Nanobody variants against orotidine 5'-phosphate decarboxylase

The surface we are looking at is a patchwork of loops, short stretches of helix and a little strand, where greasy side chains sit among acidic ones and exposed backbone. It belongs to orotidine 5'-phosphate decarboxylase from Nitrosococcus oceani, and the binder covering it is a nanobody. Nothing here is measured; every structure and every outcome is computed.

Here is the target: MEKSRIIIALDYPNEEQALSLVRQLDPAQCRLKVGKELFTRAGPSLVKRLAAQGFPIFLDLKFHDIPHTVARACLAAADLGVWMLNIHALGGLSMMKAAQEALANHPSHPQLIAVTVLTSMDQAALSQIGLAGTPEDNVLQLALLTQEAGLDGIVCSGQEAPALRQTLGKEFLLVTPGIRPAGAAPKDQQRVLTPREALAKGANYLVIGRPITAAPDPMMALRAIEAEISNV

And here is the starting nanobody: EVQLVESGGGLVQPGGSLTLSCAASGFTFAEYRMAWYRQAPGKKRELVAGIKNARDKSYMDSVKGRFTISRDNAKNSVYLQMNSLRAEDTAVYYCAAFGRMRGEETYWGQGTLVTVSS

Computed backbone of the complex, before any changes:
């Protein structure tokens, strides 16, 4: 059976709080994201523990360094048994190719995706670091470079997904954060996509945090989202 | 349940061509690195070609330029176009899907026989 398209964001400051949530979750029915803060505090041992319990893990560390260093970091992540990991497309074609080639030779073949332009960066921020063009132009250029490098996909917003899907084709993975389930106030629905809307726009995987992690019953919240998307 | 079903094997003369197909089911096909392996009698199974996507393909040295691996994710299928076949290519060819993470084993098909003989 295919596991869920929902990646639960473990945005906790420490291992104890993360495990308190994880004990309530069924590894057959969800995937987990471990980011920089939790990984820095809890380290590789938490990731190995979660993977050993059967959870597909998205290790969201966004590696960005010279090509050799990123290739070695990706191999270390694969050794932990993760399902997905990411790197920065801003590291360039040579860095992304080095990572792809390293993983192609590894016994485990996790998904390797890239981050393009961080959502916090507007036109002015891009200009400050010397990048010409709009955020949209840079996202597309970096996404095409990611595909050329042979990576499996990118992180993108739900708003970006339709244009990216049209340009990159149906096979390139789009992983979309910032998703909230249906039931938002009518005025908020224009700014935040529901899980159904994001998948309809071309996303493959959805990263969801507090709507699940802060729910009184996280598995019930997850199942409600699964019901919402069952027809997409 | 994961299934990989190979087809397209047979008897062919040296210099001839065959196309092998592998139909997959029971998993998210597009996310897997797919491969063709082969095993001749008395030999170890060897990796012939692998593919993750159109920009991520690999081949063993002896088949480069003669074999082409491809995939069609809409049909959940992987293909091996084999041209300029030689007697040494005689083997059972296996379709494989590599594990993506801890606890996920490599999946194997049943194999299809290719015999290159005059």
């Amino acid at each position: 059976m295919e596991k869920s398209r929902i990646i639960i964001a473990l945005d906790y400051p420490n291992e104890e709080q993360a495990l308190s949530l994880v004990r309530q979750l069924d590894p057959a029915q969800c995937r987990l994201k471990v980011g920089k803060e939790l990984f820095t505090r809890a380290g590789p041992s938490l990731v190995k523990r979660l993977a050993a319990q059967g959870f597909p893990i998205f290790l969201d560390l966004k590696f960005h360094d010279i090509p050799h260093t990123v290739a070695r970091a990706c191999l270390a992540a694969a050794d932990l048994g993760v399902w997905m990991l990411n790197i920065h497309a801003l590291g360039g074609l040579s860095m992304m190719k080095a990572a792809q080639e390293a993983l192609a030779n590894h016994p485990s073949h996790p998904q390797l995706i890239a981050v393009t332009v961080l959502t916090s960066m507007d036109q002015a921020a891009l200009s400050q670091i010397g990048l010409a063009g709009t955020p949209e132009d840079n996202v597309l250029q970096l996404a095409l470079l990611t595909q050329e490098a042979g990576l499996d996909g990118i992180v993108c917003s739900g708003q970006e997904a339709p244009a990216l899907r049209q340009t990159l084709g149906k096979e390139f993975l789009l992983v979309t954060p910032g998703i909230r389930p249906a039931g938002a106030a009518p005025k908020d629905q224009q700014r935040v996509l529901t899980p159904r809307e994001a998948l309809a726009k071309g996303a493959n995987y959805l990263v969801i945090g507090r709507p699940i992690t802060a729910a009184p019953d996280p598995m019930m919240a997850l199942r409600a989202i699964e019901a919402e998307i069952s027809n997409v | 349940e994961v299934q990989l079903v190979e087809s397209g094997g047979g008897l062919v003369q040296p210099g001839g061509s065959l196309t092998l197909s592998c139909a997959a089911s029971g998993f998210t096909f597009a996310e897997y690195r797919m491969a063709w392996y082969r095993q001749a009698p008395g030999k170890k199974r060897e990796l012939v070609a692998g593919i993750k996507n159109a920009r991520d393909k690999s081949y063993m040295d002896s088949v480069k330029g003669r074999f082409t691996i491809s995939r069609d994710n809409a049909k959940n299928s992987v293909y091996l176009q084999m041209n300029s076949l030689r007697a040494e290519d005689t083997a059972v060819y296996y379709c494989a899907a590599f594990g993506r993470m801890r606890g996920e084993e490599t999946y194997w098909g049943q194999g299809t026989l290719v015999t290159v003989s005059s």

Numbering runs sequentially along each chain, with no antibody scheme. We compare each candidate with the baseline, the best design so far, beginning with this one.

The predicted effect of D56N on binding is a large reduction. Asp56, in the nanobody's CDR2, rests against the target's Gln100 and hydrogen-bonds to it. Asparagine keeps the shape and removes the charge, yet this candidate has no reliable bound structure, so we cannot see what gives way.

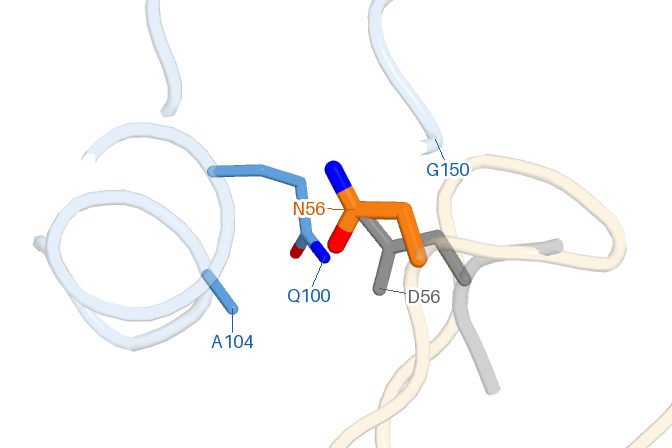
D56N near target Gln100, Ala104 and Gly150, with the old side chain in gray, the new one in orange and target residues in blue. Dashes in these pictures mark polar contacts in a single prediction; only those that persist from model to model count as bonds in the text.

With R100Y, predicted binding comes out far weaker than for the baseline. Arg100, in CDR3, makes a backbone hydrogen bond to target Ser108, but also sits near the like charge of target Arg31. Tyrosine would remove that repulsion, yet no convincing complex emerges. Perhaps a rigid ring suits this loop poorly.

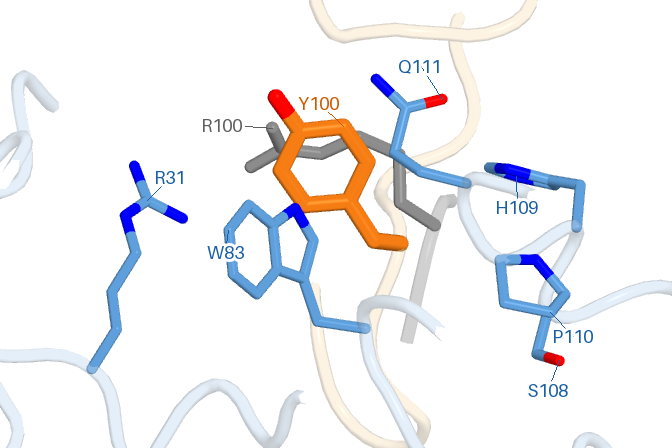
R100Y with target Arg31, Trp83 and Ser108 through Gln111.

With R55K+R100N introduced, the computed affinity falls sharply. In the baseline, Arg55 of CDR2 lies against Glu148 on a target helix, while Arg100 holds its bond to target Ser108. With both replaced, the nanobody's placement becomes uncertain, and we cannot divide the blame between the substitutions.

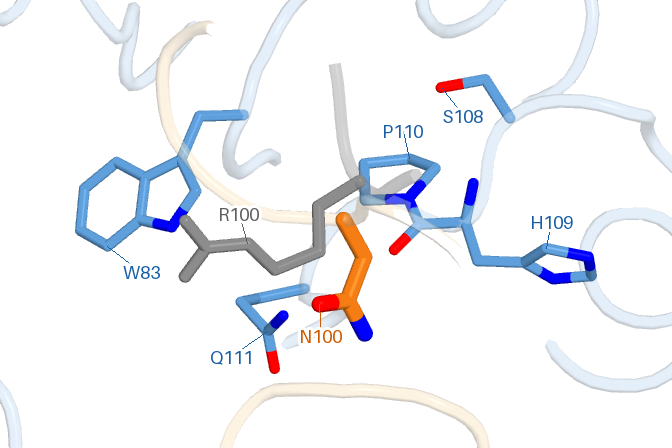
R100N laid onto the baseline pose, near target Trp83 and Ser108 through Gln111.

The modelled effect of M101W is a reduction in binding. Met101, in CDR3, nestles against the target's Pro56 and Trp83, and tryptophan touches the same partners. The contacts alone don't explain the loss, though a flexible chain may fit this hydrophobic patch better than a broad ring.

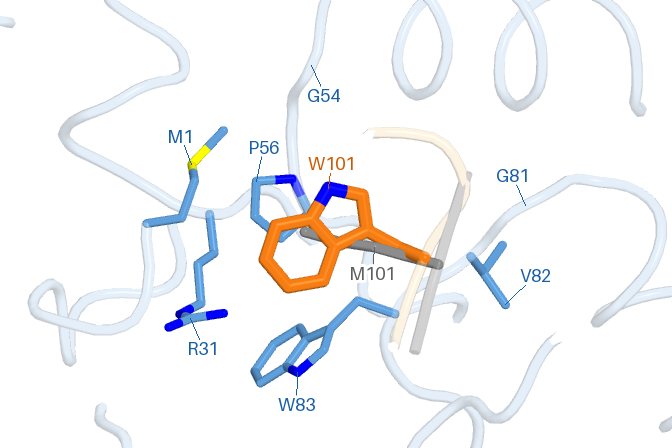
M101W among target residues including Pro56, Gly81, Val82 and Trp83.

With R55N, binding is predicted to be much weaker. Here Arg55 changes alone, and that is enough to leave the complex ill defined. Asparagine is short and neutral, so it plausibly lacks both the reach to lie along target Glu148 and any attraction to its charge.

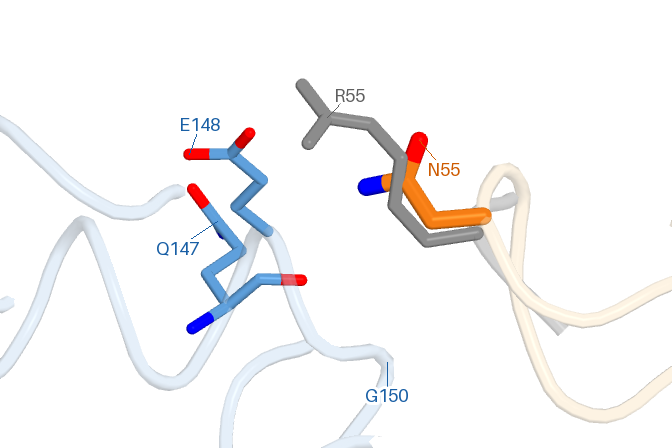
R55N placed on the baseline pose, beside target Gln147, Glu148 and Gly150.

With R55E in place, the expected affinity drops steeply. There is no trustworthy structure to inspect, but an acid now replaces the arginine that leaned on target Glu148, so repulsion is a reasonable guess. Since neutral asparagine also fares badly, simply losing arginine may be much of the cost.

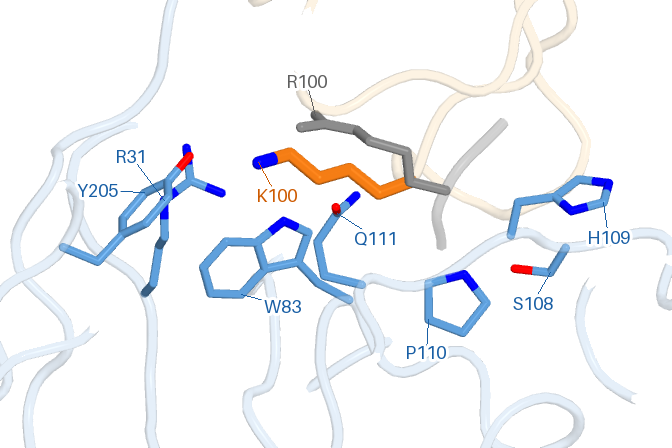
R55E overlaid on the baseline pose, with target Gln147 through Gly150.

The effect of R33N, judged against the baseline, is a large loss of predicted binding. Arg33, in CDR1, stretches across target Ala104 and His109 and hydrogen-bonds to the histidine. The candidate finds no dependable way to sit on the target, and I suspect asparagine is too short to span that gap.

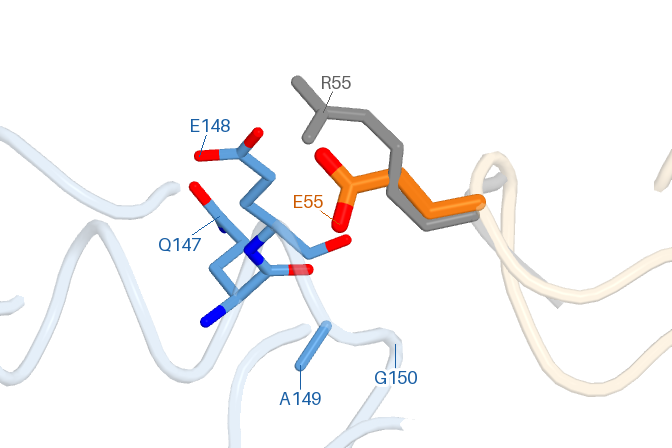
R33N set onto the baseline pose, near target Gln100, Ala104 and His109.

With E31D, computed binding comes out far weaker. The nanobody's Glu31, in CDR1, makes a backbone hydrogen bond to target Gln111, and both touches and hydrogen-bonds to target Tyr205. Aspartate keeps the charge on a chain one carbon shorter. Its contacts cannot be read reliably, but the result suggests that reach matters here.

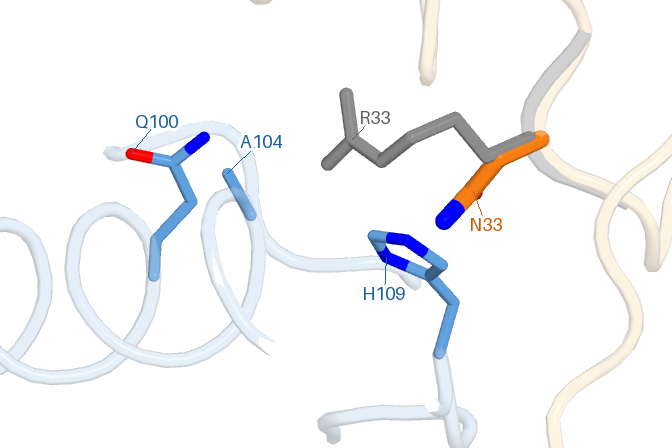
E31D laid onto the baseline pose, with target Trp83, Gln111, Leu173 and Tyr205.

With M101D introduced, the predicted affinity plunges. Methionine's packing against target Pro56 and Trp83 gives way to no credible bound arrangement. Burying a carboxylate on a greasy patch means stripping away its water for little return, which is the likely trouble.

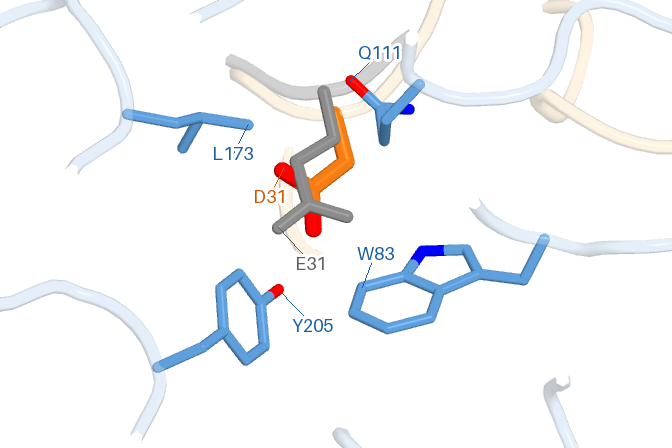
M101D superimposed on the baseline pose, near target Arg31, Pro56 and Trp83.

The predicted effect of S58N on binding is an improvement. Neither serine nor asparagine at this CDR2 position keeps a steady hold on the target. Elsewhere, the nanobody's Lys52 gains a hydrogen bond to the backbone of target Pro110, while its Glu31 stops packing against target Tyr205 and its Arg33 loses the bond to target His109. That trade does not clearly explain the gain, which may come indirectly through the shape of CDR2. We carry S58N forward as the baseline.

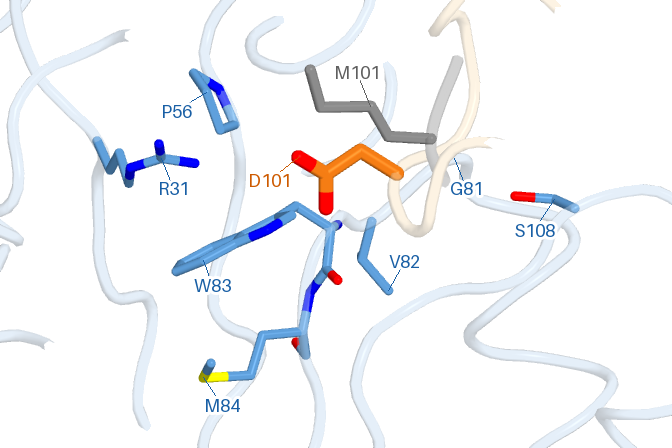
S58N, with no target residue close enough to be drawn.

With D56N on this new baseline, modelled binding comes out stronger. Asn56 keeps aspartate's packing and hydrogen bond with target Gln100, and now also touches target Gly150 and hydrogen-bonds to its backbone. An amide can donate a hydrogen bond to a backbone carbonyl, which a carboxylate cannot, and that may be the advantage. Nearby, the nanobody's Asn53 settles against that same glycine, its Lys52 switches its hydrogen bond from target Pro110 to Gln111, and its Glu31 gives up a bond to target Trp83 and packing against Gln111.

Remember that this very substitution is heavily penalized in the starting design. The only difference is Asn58, so its value evidently depends on that neighbor. The baseline now carries S58N+D56N.

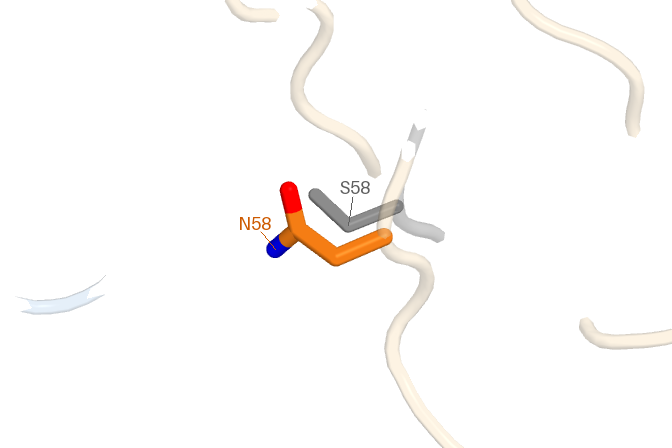

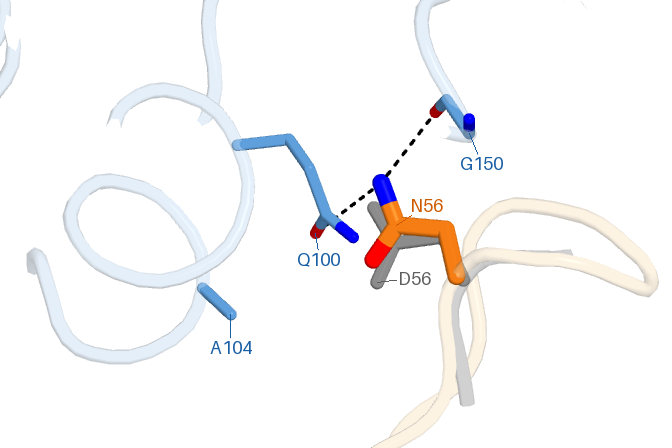

D56N beside target Gln100, Ala104 and Gly150.

With N56S introduced, the computed affinity falls a long way. Asn56 links target Gln100 and Gly150, whereas the serine candidate cannot be placed with confidence. Serine can hydrogen-bond too, but is probably too short to serve both partners.

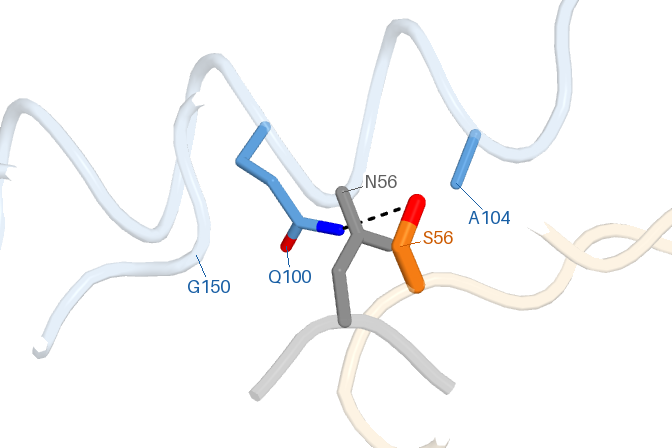
N56S with target Gln100, Ala104 and Gly150.

The effect of T28I+N58E is a large reduction in predicted binding. In the baseline, Thr28 of CDR1 only grazes target Glu2, and Asn58 just brushes target Asn105. Such light contacts don't explain why the complex becomes so uncertain. Losing Asn58 might undo the setting that favors Asn56, but isoleucine's part cannot be separated out.

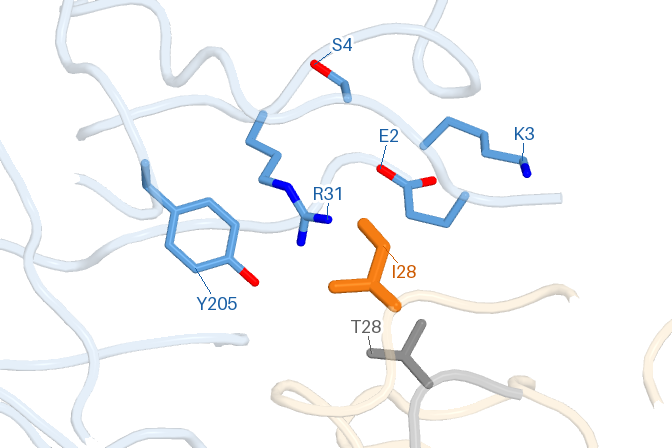
T28I near target Glu2, Lys3, Ser4, Arg31 and Tyr205.

With R100S, binding is expected to be weaker than for the baseline. Arginine's backbone hydrogen bond to target Ser108 disappears, and serine merely skims target Val82, Trp83 and Ser108 through Gln111. The nanobody's Glu31 gains a salt bridge to target Arg31, a hydrogen bond to Trp83 and packing against Gln111. In CDR2, however, Lys52 and Asn56 lose their hydrogen bonds to target Gln111 and Gln100, respectively. I read this as a hint that Arg100 helps seat the nanobody as a whole, and it stays.

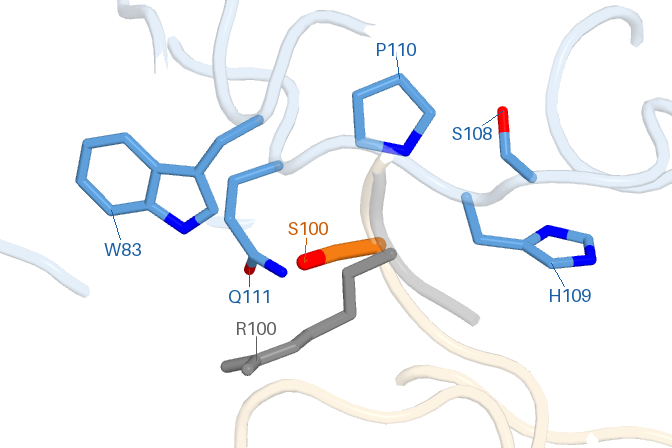
R100S beside target Trp83 and Ser108 through Gln111.

With Y32R+R102Y introduced, the predicted affinity rises. Position 32, in CDR1, has no lasting target contact before or after. In CDR3, Tyr102 does what arginine did, lying against target Ala51, Ala52 and Gly81 and pairing backbone to backbone with the glycine. A flat ring may cover these small residues better than a charged chain. Meanwhile, the nanobody's Glu31 recovers its bond to target Trp83 and its packing against Gln111, its Lys52 swings back from target Gln111 to the Pro110 backbone, and its Asn53 no longer presses against target Gly150. Neither substitution is tested alone, so neither gets the credit, and both are kept.

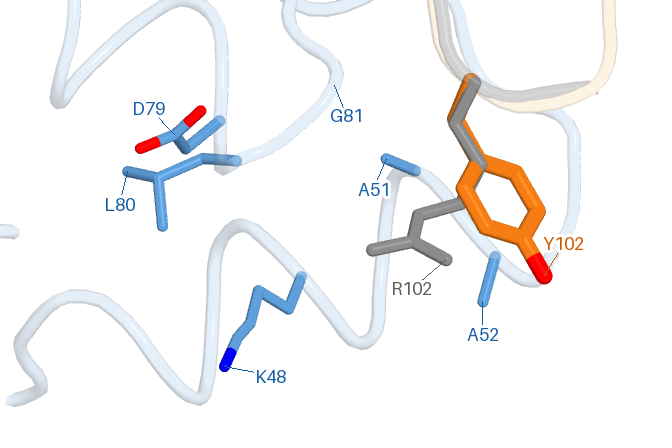
R102Y among target residues including Ala51, Ala52 and Gly81.

That makes Y32R+D56N+S58N+R102Y the best design of the series, with a confidently modelled interface and predicted binding far stronger than at the start.

Its sequence is: EVQLVESGGGLVQPGGSLTLSCAASGFTFAERRMAWYRQAPGKKRELVAGIKNARNKNYMDSVKGRFTISRDNAKNSVYLQMNSLRAEDTAVYYCAAFGRMYGEETYWGQGTLVTVSS

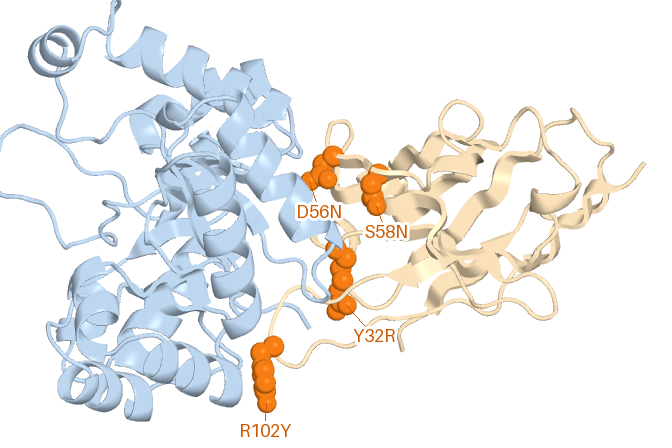
The whole final complex, with the target in pale blue, the nanobody in pale orange and the side chains that differ from the start as orange spheres.

So what does this target want from a binder? In CDR1, the predictions favor long side chains: glutamate at 31, reaching target Trp83, Gln111 and Tyr205, and arginine at 33, across target Ala104 and His109. In CDR2, they favor arginine at 55, against target Gln147 and Glu148, and asparagine at 56, between target Gln100 and Gly150, provided asparagine also occupies 58. In CDR3, they favor arginine at 100, which in the best design forms a salt bridge with target Glu2, and flexible, hydrophobic methionine at 101, on target Pro56 and Trp83. Tyrosine at 102 is favored together with arginine at 32.

Other contacts are never varied, so their importance is inferred from the structure alone: the nanobody's Lys52 pairs with target Asp152, its Asn53 bonds to the backbone of target Gly150 and Leu151, its framework Asn73 meets target Glu171, and its Phe98 and Gly99 hold target His109.

The predictions advise against shortening the nanobody's side chains at 31, 33, 55 or 56, placing an acid at 55 or 101, putting a bulky ring at 101, or trading away Arg100, even for lysine.